User: The target is a bacterial EndoU nuclease domain-containing protein from Bacillus.

Target sequence: MTMAKKESDFNKSPFNGERINESSLQNKDTGKGDKIASEALGTRTANKGVVFGDEWDDFLKGKYGVDNVVWETETIYEINRLENVDNFRSGALEHILEGELNARGRAVGFHYEGMPTQKGSIVIGTESLPNSKGVYTAMVEVDDVVKSANSSFFPKDWNLQQIVNGINEAYVNRQFISGNRYSGVLSNGLEIQMYLDSSGNIISAFPIY

Starting minibinder: MIIAVIDLNTSEYEVFMRRMELLSAVKRGDKTILRFKLGGIRMAAELETISDTIFRVRMEARDAYNFGKALE

Modelled complex:
Amino acid sequence: MTMAKKESDFNKSPFNGERINESSLQNKDTGKGDKIASEALGTRTANKGVVFGDEWDDFLKGKYGVDNVVWETETIYEINRLENVDNFRSGALEHILEGELNARGRAVGFHYEGMPTQKGSIVIGTESLPNSKGVYTAMVEVDDVVKSANSSFFPKDWNLQQIVNGINEAYVNRQFISGNRYSGVLSNGLEIQMYLDSSGNIISAFPIY
Amino acid sequence: MIIAVIDLNTSEYEVFMRRMELLSAVKRGDKTILRFKLGGIRMAAELETISDTIFRVRMEARDAYNFGKALE
């Protein structure tokens, strides 16, 4: 029997909330396209929504019993499970990751594609190619309201904890721009700009294309 | 995301516990979040004891498939 690992190992991982979404790491391999289509299909279905993989369903139900295997759709991106969020004002992560309508009904936020709870969507045909850091831009809608400016997006292969950790890295190294806006550059060269409230807490953040 | 919920019997649970290389375990209420390797593949599962003879694991679809393959 394998000895139980101490709990501190979980708390040290920058991907505490990401452990189920390992498929995004596999998808970034430049040679992935040569891999079997069935593996890519499994990765795609796991990341995008409900698809019955008949082969996987048949296999598991055959092995464990029809009544003992149930498929659910679940969000593995729960914002309240993220670590290192003390620098974020309440609501900031929802603004950044899901998008929202502000008090005037204008579309704001939405800088990550992939939240099952996202309120934003990319307007078809407006998405840029990703740059060398994986950042891309698009025209967006939030709750059917077109945002007045394009959104920049964190790389598709980042999970939520990587996004939080990246914003925190930029926050620690931030430089003043103007008003309440600051900029930080990550060790990999990716620039993140952020708006802070009067207490220094992050109210919004986004990558620079 | 697609999650497989698999109810293991005692024998299947004991095989799993014997074969896995545990990387970490974190309790979340009545459930335990396991990260482990099985058959050389890194996986994660949410484990819940339902009864003396039923052990529920919840895993992302790809992990569930690999879990079943690694255990036969």

Advisor: All structures and binding effects here are computational predictions, with no experimental measurements behind them.

User: In the first step, is the binder swap L8E better, worse or the same for binding?

Advisor: Far worse, by prediction. Binder Leu8 rests against target Tyr64, and with glutamate no reliable complex emerges. A charge probably suits that aromatic ring poorly. The starting design remains the parent.

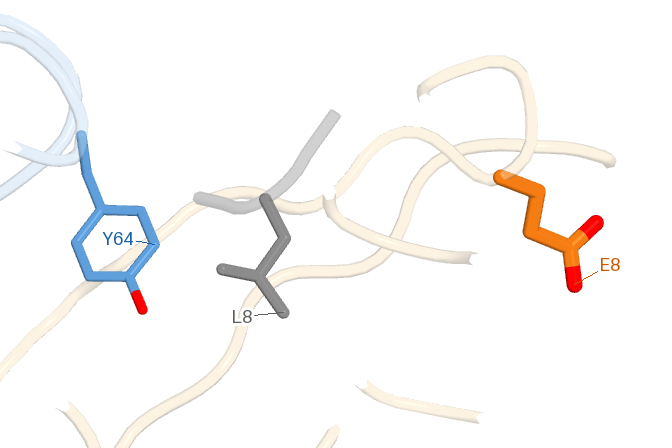
L8E beside target Tyr64, with the old side chain gray, the new one orange and target residues blue. Dashes in these pictures mark polar contacts in a single prediction; a bond that most other predictions lack is treated as absent in the text.

User: Is I33W/E46M/L71Y harmful or helpful?

Advisor: Harmful, the predictions suggest. Binder Trp33 reaches target Gln118 and Met46 finds no steady partner, while Tyr71 lacks Leu71's backbone hydrogen bond to target Lys63. The binder shifts, trading salt bridges, so no single swap can be blamed.

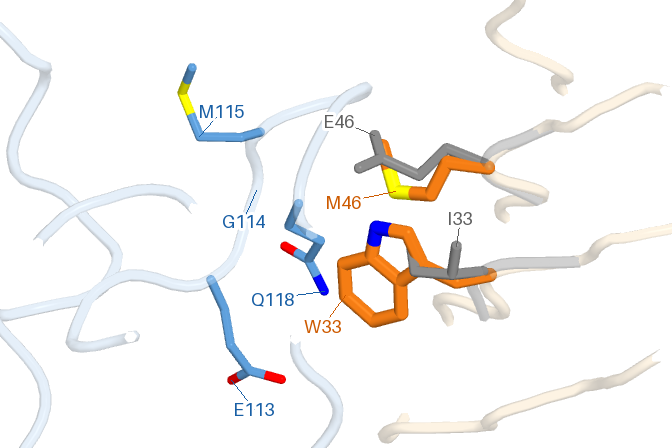
I33W and E46M near target Glu113, Gly114, Met115 and Gln118.

User: After R62F/E72K, how well does the binder bind?

Advisor: Probably far less well. The binder's helical Arg62 lies against target Trp56, while its Glu72 only grazes target Phe59 and Lys63. The variant has no dependable placement, and either swap could be responsible.

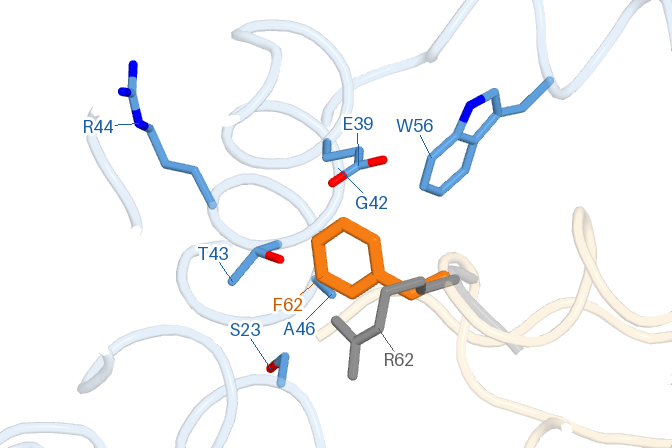
R62F near target Glu39, Arg44 and Trp56.

User: Does E46Y/K69L/L71E bind more tightly or more loosely than the parent?

Advisor: Much more loosely, as modelled, with no settled pose. Binder Glu46 has no steady partner to lose, but Lys69 leans on target Phe59 and Leu71's backbone bonds to target Lys63. Disturbing that helix end may be the cost.

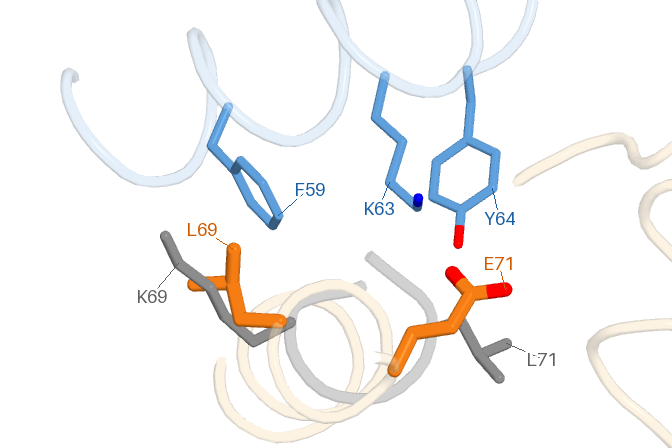
K69L and L71E beside target Phe59, Lys63 and Tyr64.

User: Is V5T/R62E better, worse or the same?

Advisor: Worse, by prediction. In the binder's first strand, Thr5 keeps the backbone bond to target Val70 but loses valine's packing against target Val70 and Glu72, perhaps because it is more polar. Binder Glu62 still touches target Trp56. The swaps' effects aren't separated.

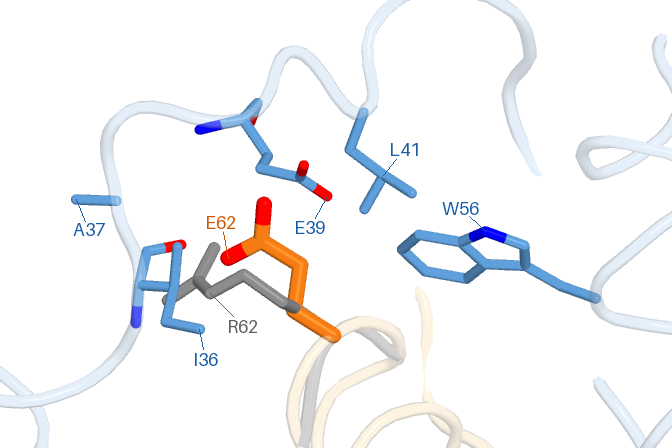
R62E near target Glu39, Leu41 and Trp56.

User: Is V26I/R58M/L71I harmful or helpful?

Advisor: Very harmful, the modelling suggests, leaving no credible complex. Binder Val26 only brushes target Phe10, and Leu71 bonds through its backbone. Arg58, however, forms salt bridges with target Glu72 and Glu74 that methionine cannot, making it a plausible but unproven culprit.

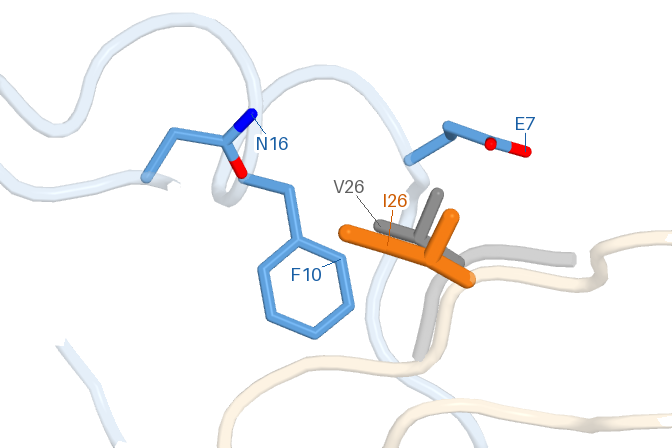
V26I near target Glu7, Phe10 and Asn16.

User: How well does it bind after E12R/L34Q/E60A?

Advisor: Probably much less well, with no trustworthy pose. Binder Glu12 sits against target Tyr64, whereas Leu34 and Glu60 hardly engage the target. The charge reversal may matter, or polar Gln34 may unsettle the binder's fold.

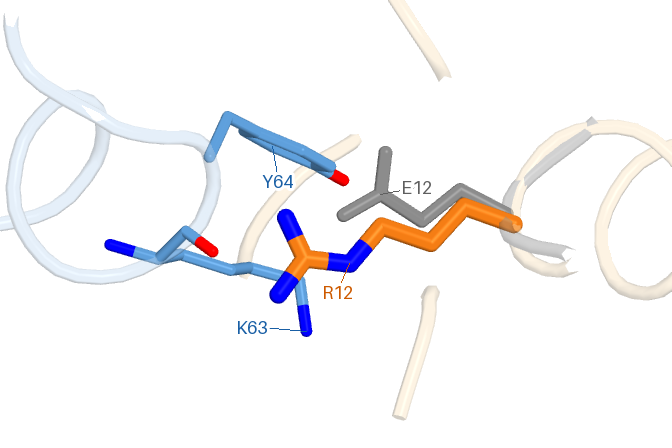
E12R beside target Lys63 and Tyr64.

User: Does S24M bind more tightly or more loosely?

Advisor: More tightly, as modelled. Binder Ser24, in the second strand, has no steady partner, while methionine reaches target Glu113 and Lys156, presumably through its length. The binder shifts, losing Arg58's bridge to target Glu74 but gaining a hydrogen bond from Arg28 to target Tyr112. This becomes the parent.

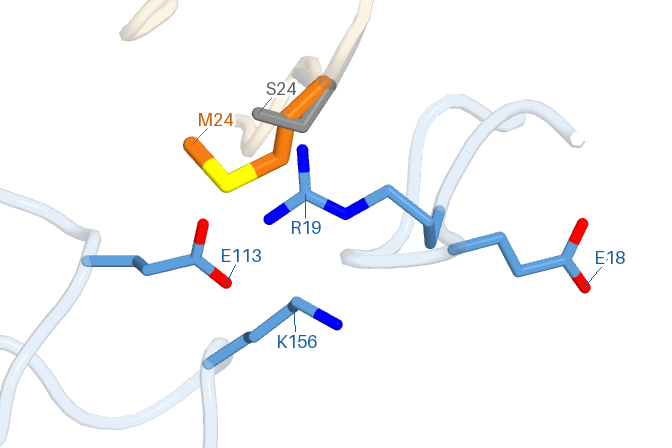
S24M near target Glu113 and Lys156.

User: Is V26M/E72Q better, worse or the same?

Advisor: Better, by prediction. Binder Val26 touches target Lys156, and methionine extends that contact to the target's Tyr112, Glu113 and Gly114. Binder Gln72 lies against target Phe59, as glutamate does. Methionine's flexible reach is the likelier explanation, though it isn't isolated. Both swaps carry forward.

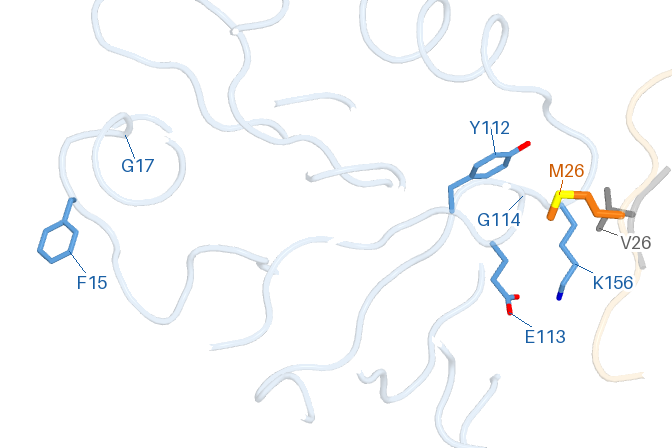
V26M against target Tyr112, Glu113, Gly114 and Lys156.

User: Is M24S harmful or helpful?

Advisor: Very harmful, the predictions suggest. Serine gives up Met24's packing on target Glu113 and Lys156, and the binder moves, pulling its Met26 off target Tyr112 and Gly114. In this parent, Met24 seems to steady its neighbor.

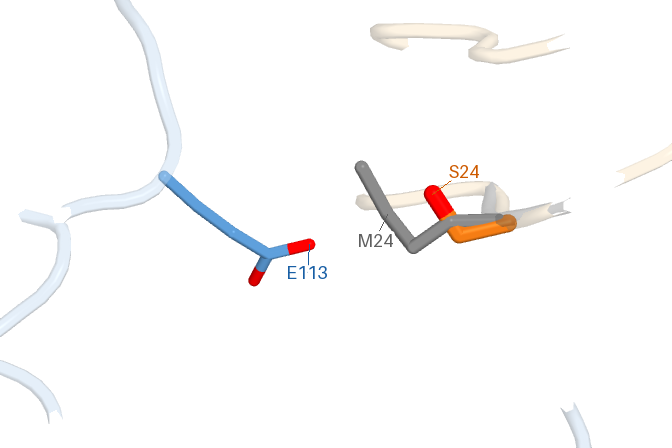
M24S beside target Glu113.

User: After M24S/E60T/R62E, how well does it bind?

Advisor: Probably better than the parent. The binder repositions, with Ser24 against target Ile122, Leu22 on target Ile124 and Met1 on target Tyr77. Binder Thr60 drops glutamate's hydrogen bond to target Thr117, and Glu62 stays on target Trp56. Since M24S alone fares badly, one or both companions apparently change what position 24 needs, though the contacts don't show how. This is the new parent.

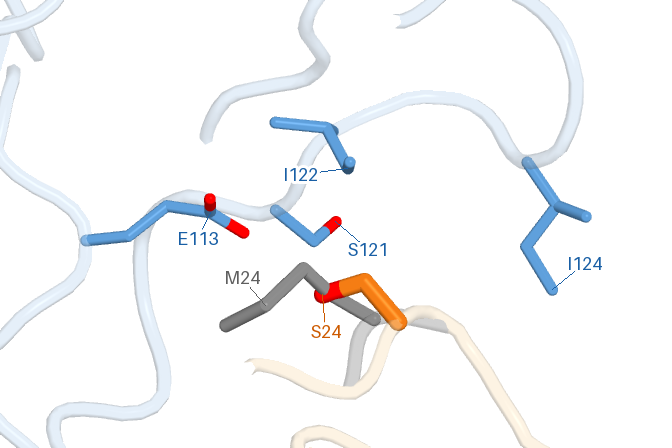
M24S near target Glu113, Ser121, Ile122 and Ile124.

User: Does D7E/R42L/K69E bind more tightly or more loosely?

Advisor: Far more loosely, as modelled, without a reliable pose. Binder Arg42 bridges to target Glu141 and Asp144 and hydrogen-bonds to the surrounding loop, which leucine's side chain cannot do. Binder Asp7, paired with target Asn68, and Lys69, on target Phe59, also change, so the blame is uncertain.

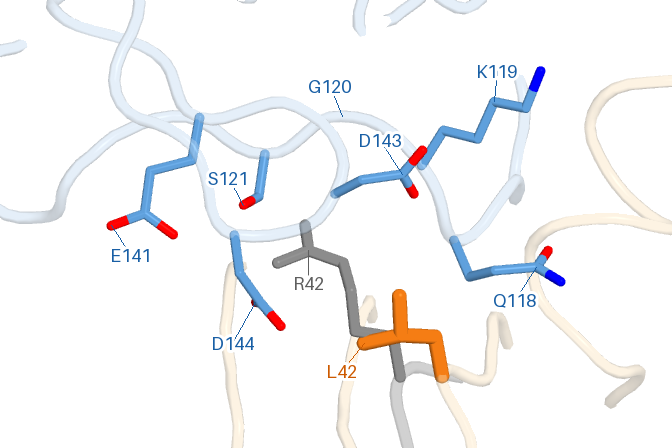
R42L among target Gln118, Ser121, Glu141 and Asp144.

User: Is K37A/A44V/E62D better, worse or the same?

Advisor: Far worse, by prediction. Binder Ala37 loses lysine's salt bridge to target Asp144. Bulkier Val44 keeps target Pro116 but loses Thr117, and shorter Asp62 scarcely reaches target Trp56. Each loss could contribute.

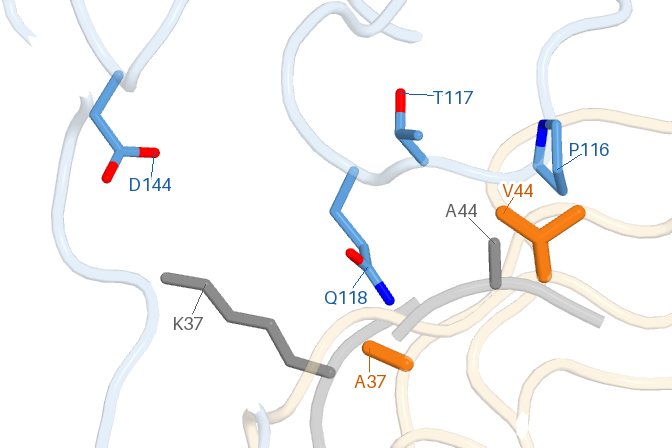
A44V and K37A near target Pro116, Thr117 and Asp144.

User: Is R28Q harmful or helpful?

Advisor: Very harmful, the modelling suggests, with no convincing complex. Binder Arg28 hydrogen-bonds to target Tyr77 and Tyr112 and the backbone of target Gly114 and Lys156. Shorter, neutral glutamine probably cannot span that network.

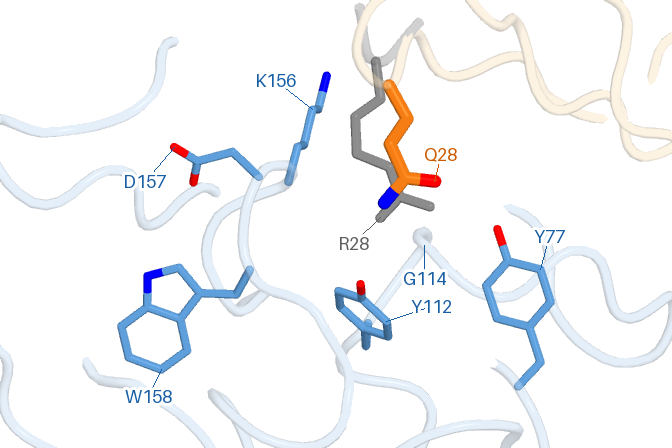
R28Q among target Tyr77, Tyr112, Gly114 and Lys156.

User: How well does it bind after A4V?

Advisor: Probably less well. Like alanine, binder Val4 touches target Trp71, but elsewhere binder Arg28 loses its bond to target Lys156 and binder Ile33 leaves target Pro116. The extra bulk may nudge the sheet out of position.

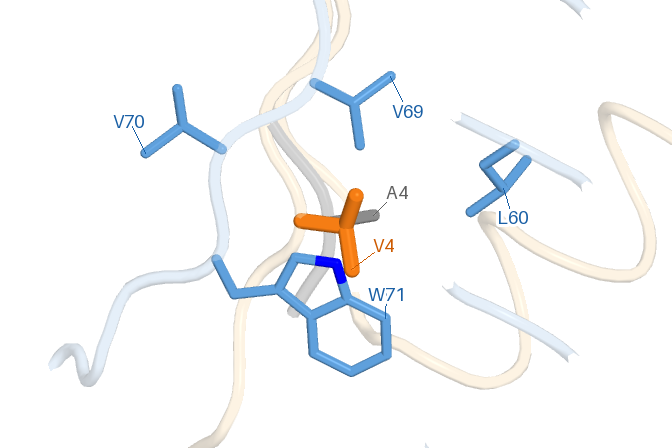
A4V near target Leu60, Val69, Val70 and Trp71.

User: Does K69L bind more tightly or more loosely?

Advisor: Much more loosely, as modelled, with no dependable pose. Binder Lys69 lies along target Phe59. Leucine might seem suited to an aromatic neighbor, so the contact doesn't explain this, though lysine's length or charge may matter.

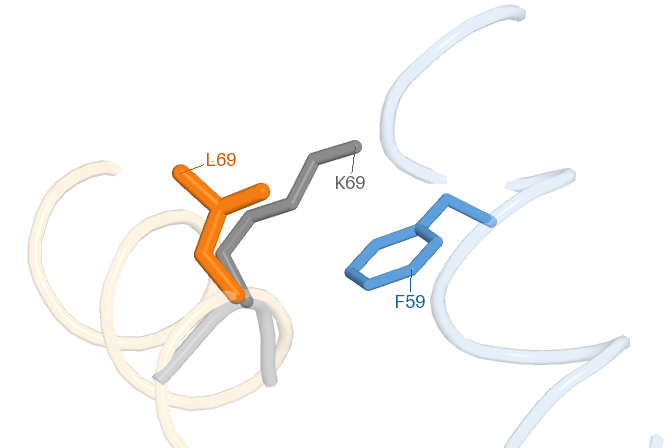
K69L beside target Phe59.

User: Is L8E/E12K better, worse or the same?

Advisor: Far worse, by prediction, and no credible complex forms. Binder Leu8 and Glu12 both touch target Tyr64. L8E alone has a similar effect on the starting design, so this says little about Lys12.

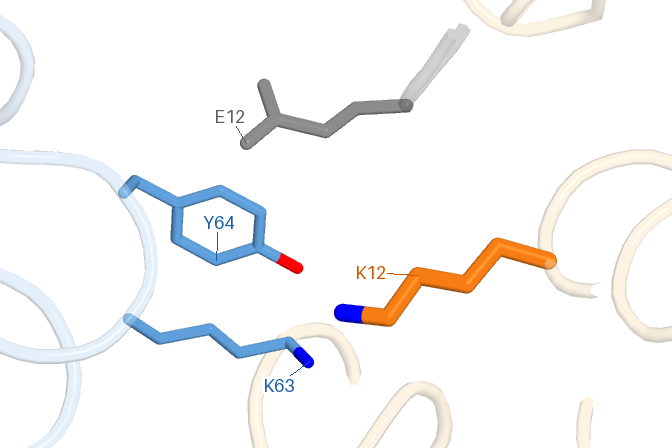
E12K beside target Lys63 and Tyr64.

User: Which design is best overall, and what does this target want?

Advisor: The best carries V26M/E60T/R62E/E72Q, with Ser24 restored. It is predicted to bind far better than the start, with a confidently modelled interface.

Final sequence: MIIAVIDLNTSEYEVFMRRMELLSAMKRGDKTILRFKLGGIRMAAELETISDTIFRVRMTAEDAYNFGKALQ

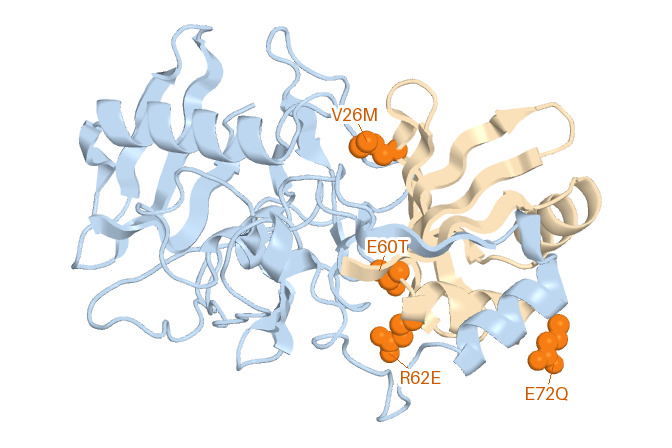
The final complex, with the target pale blue, the binder pale orange and changed side chains as orange spheres.

The predictions favor a first binder strand that pairs its backbone with the target from Asn68 to Glu74, with small Ala4 against target Trp71 and nonpolar Val5 alongside. They also favor binder Leu8 on target Tyr64, Lys69 on target Phe59, and Arg28 bonding around target Tyr112. Single swaps support Ala4, Leu8, Arg28 and Lys69 directly.

Less certainly, they favor flexible Met26 against the target's Glu113 and Gly114, and positive side chains facing its acids: binder Lys37 and Arg42 near Asp144, and binder Arg58 near Glu72 and Glu74. Binder Arg35 also bonds extensively to the target's backbone, but is never varied. The preference at binder position 24 depends on context, with serine doing well alongside Thr60 and Glu62.

The predictions argue against glutamate at binder position 8, extra bulk at 4, glutamine at 28, leucine at 69, and combinations that remove those positive charges.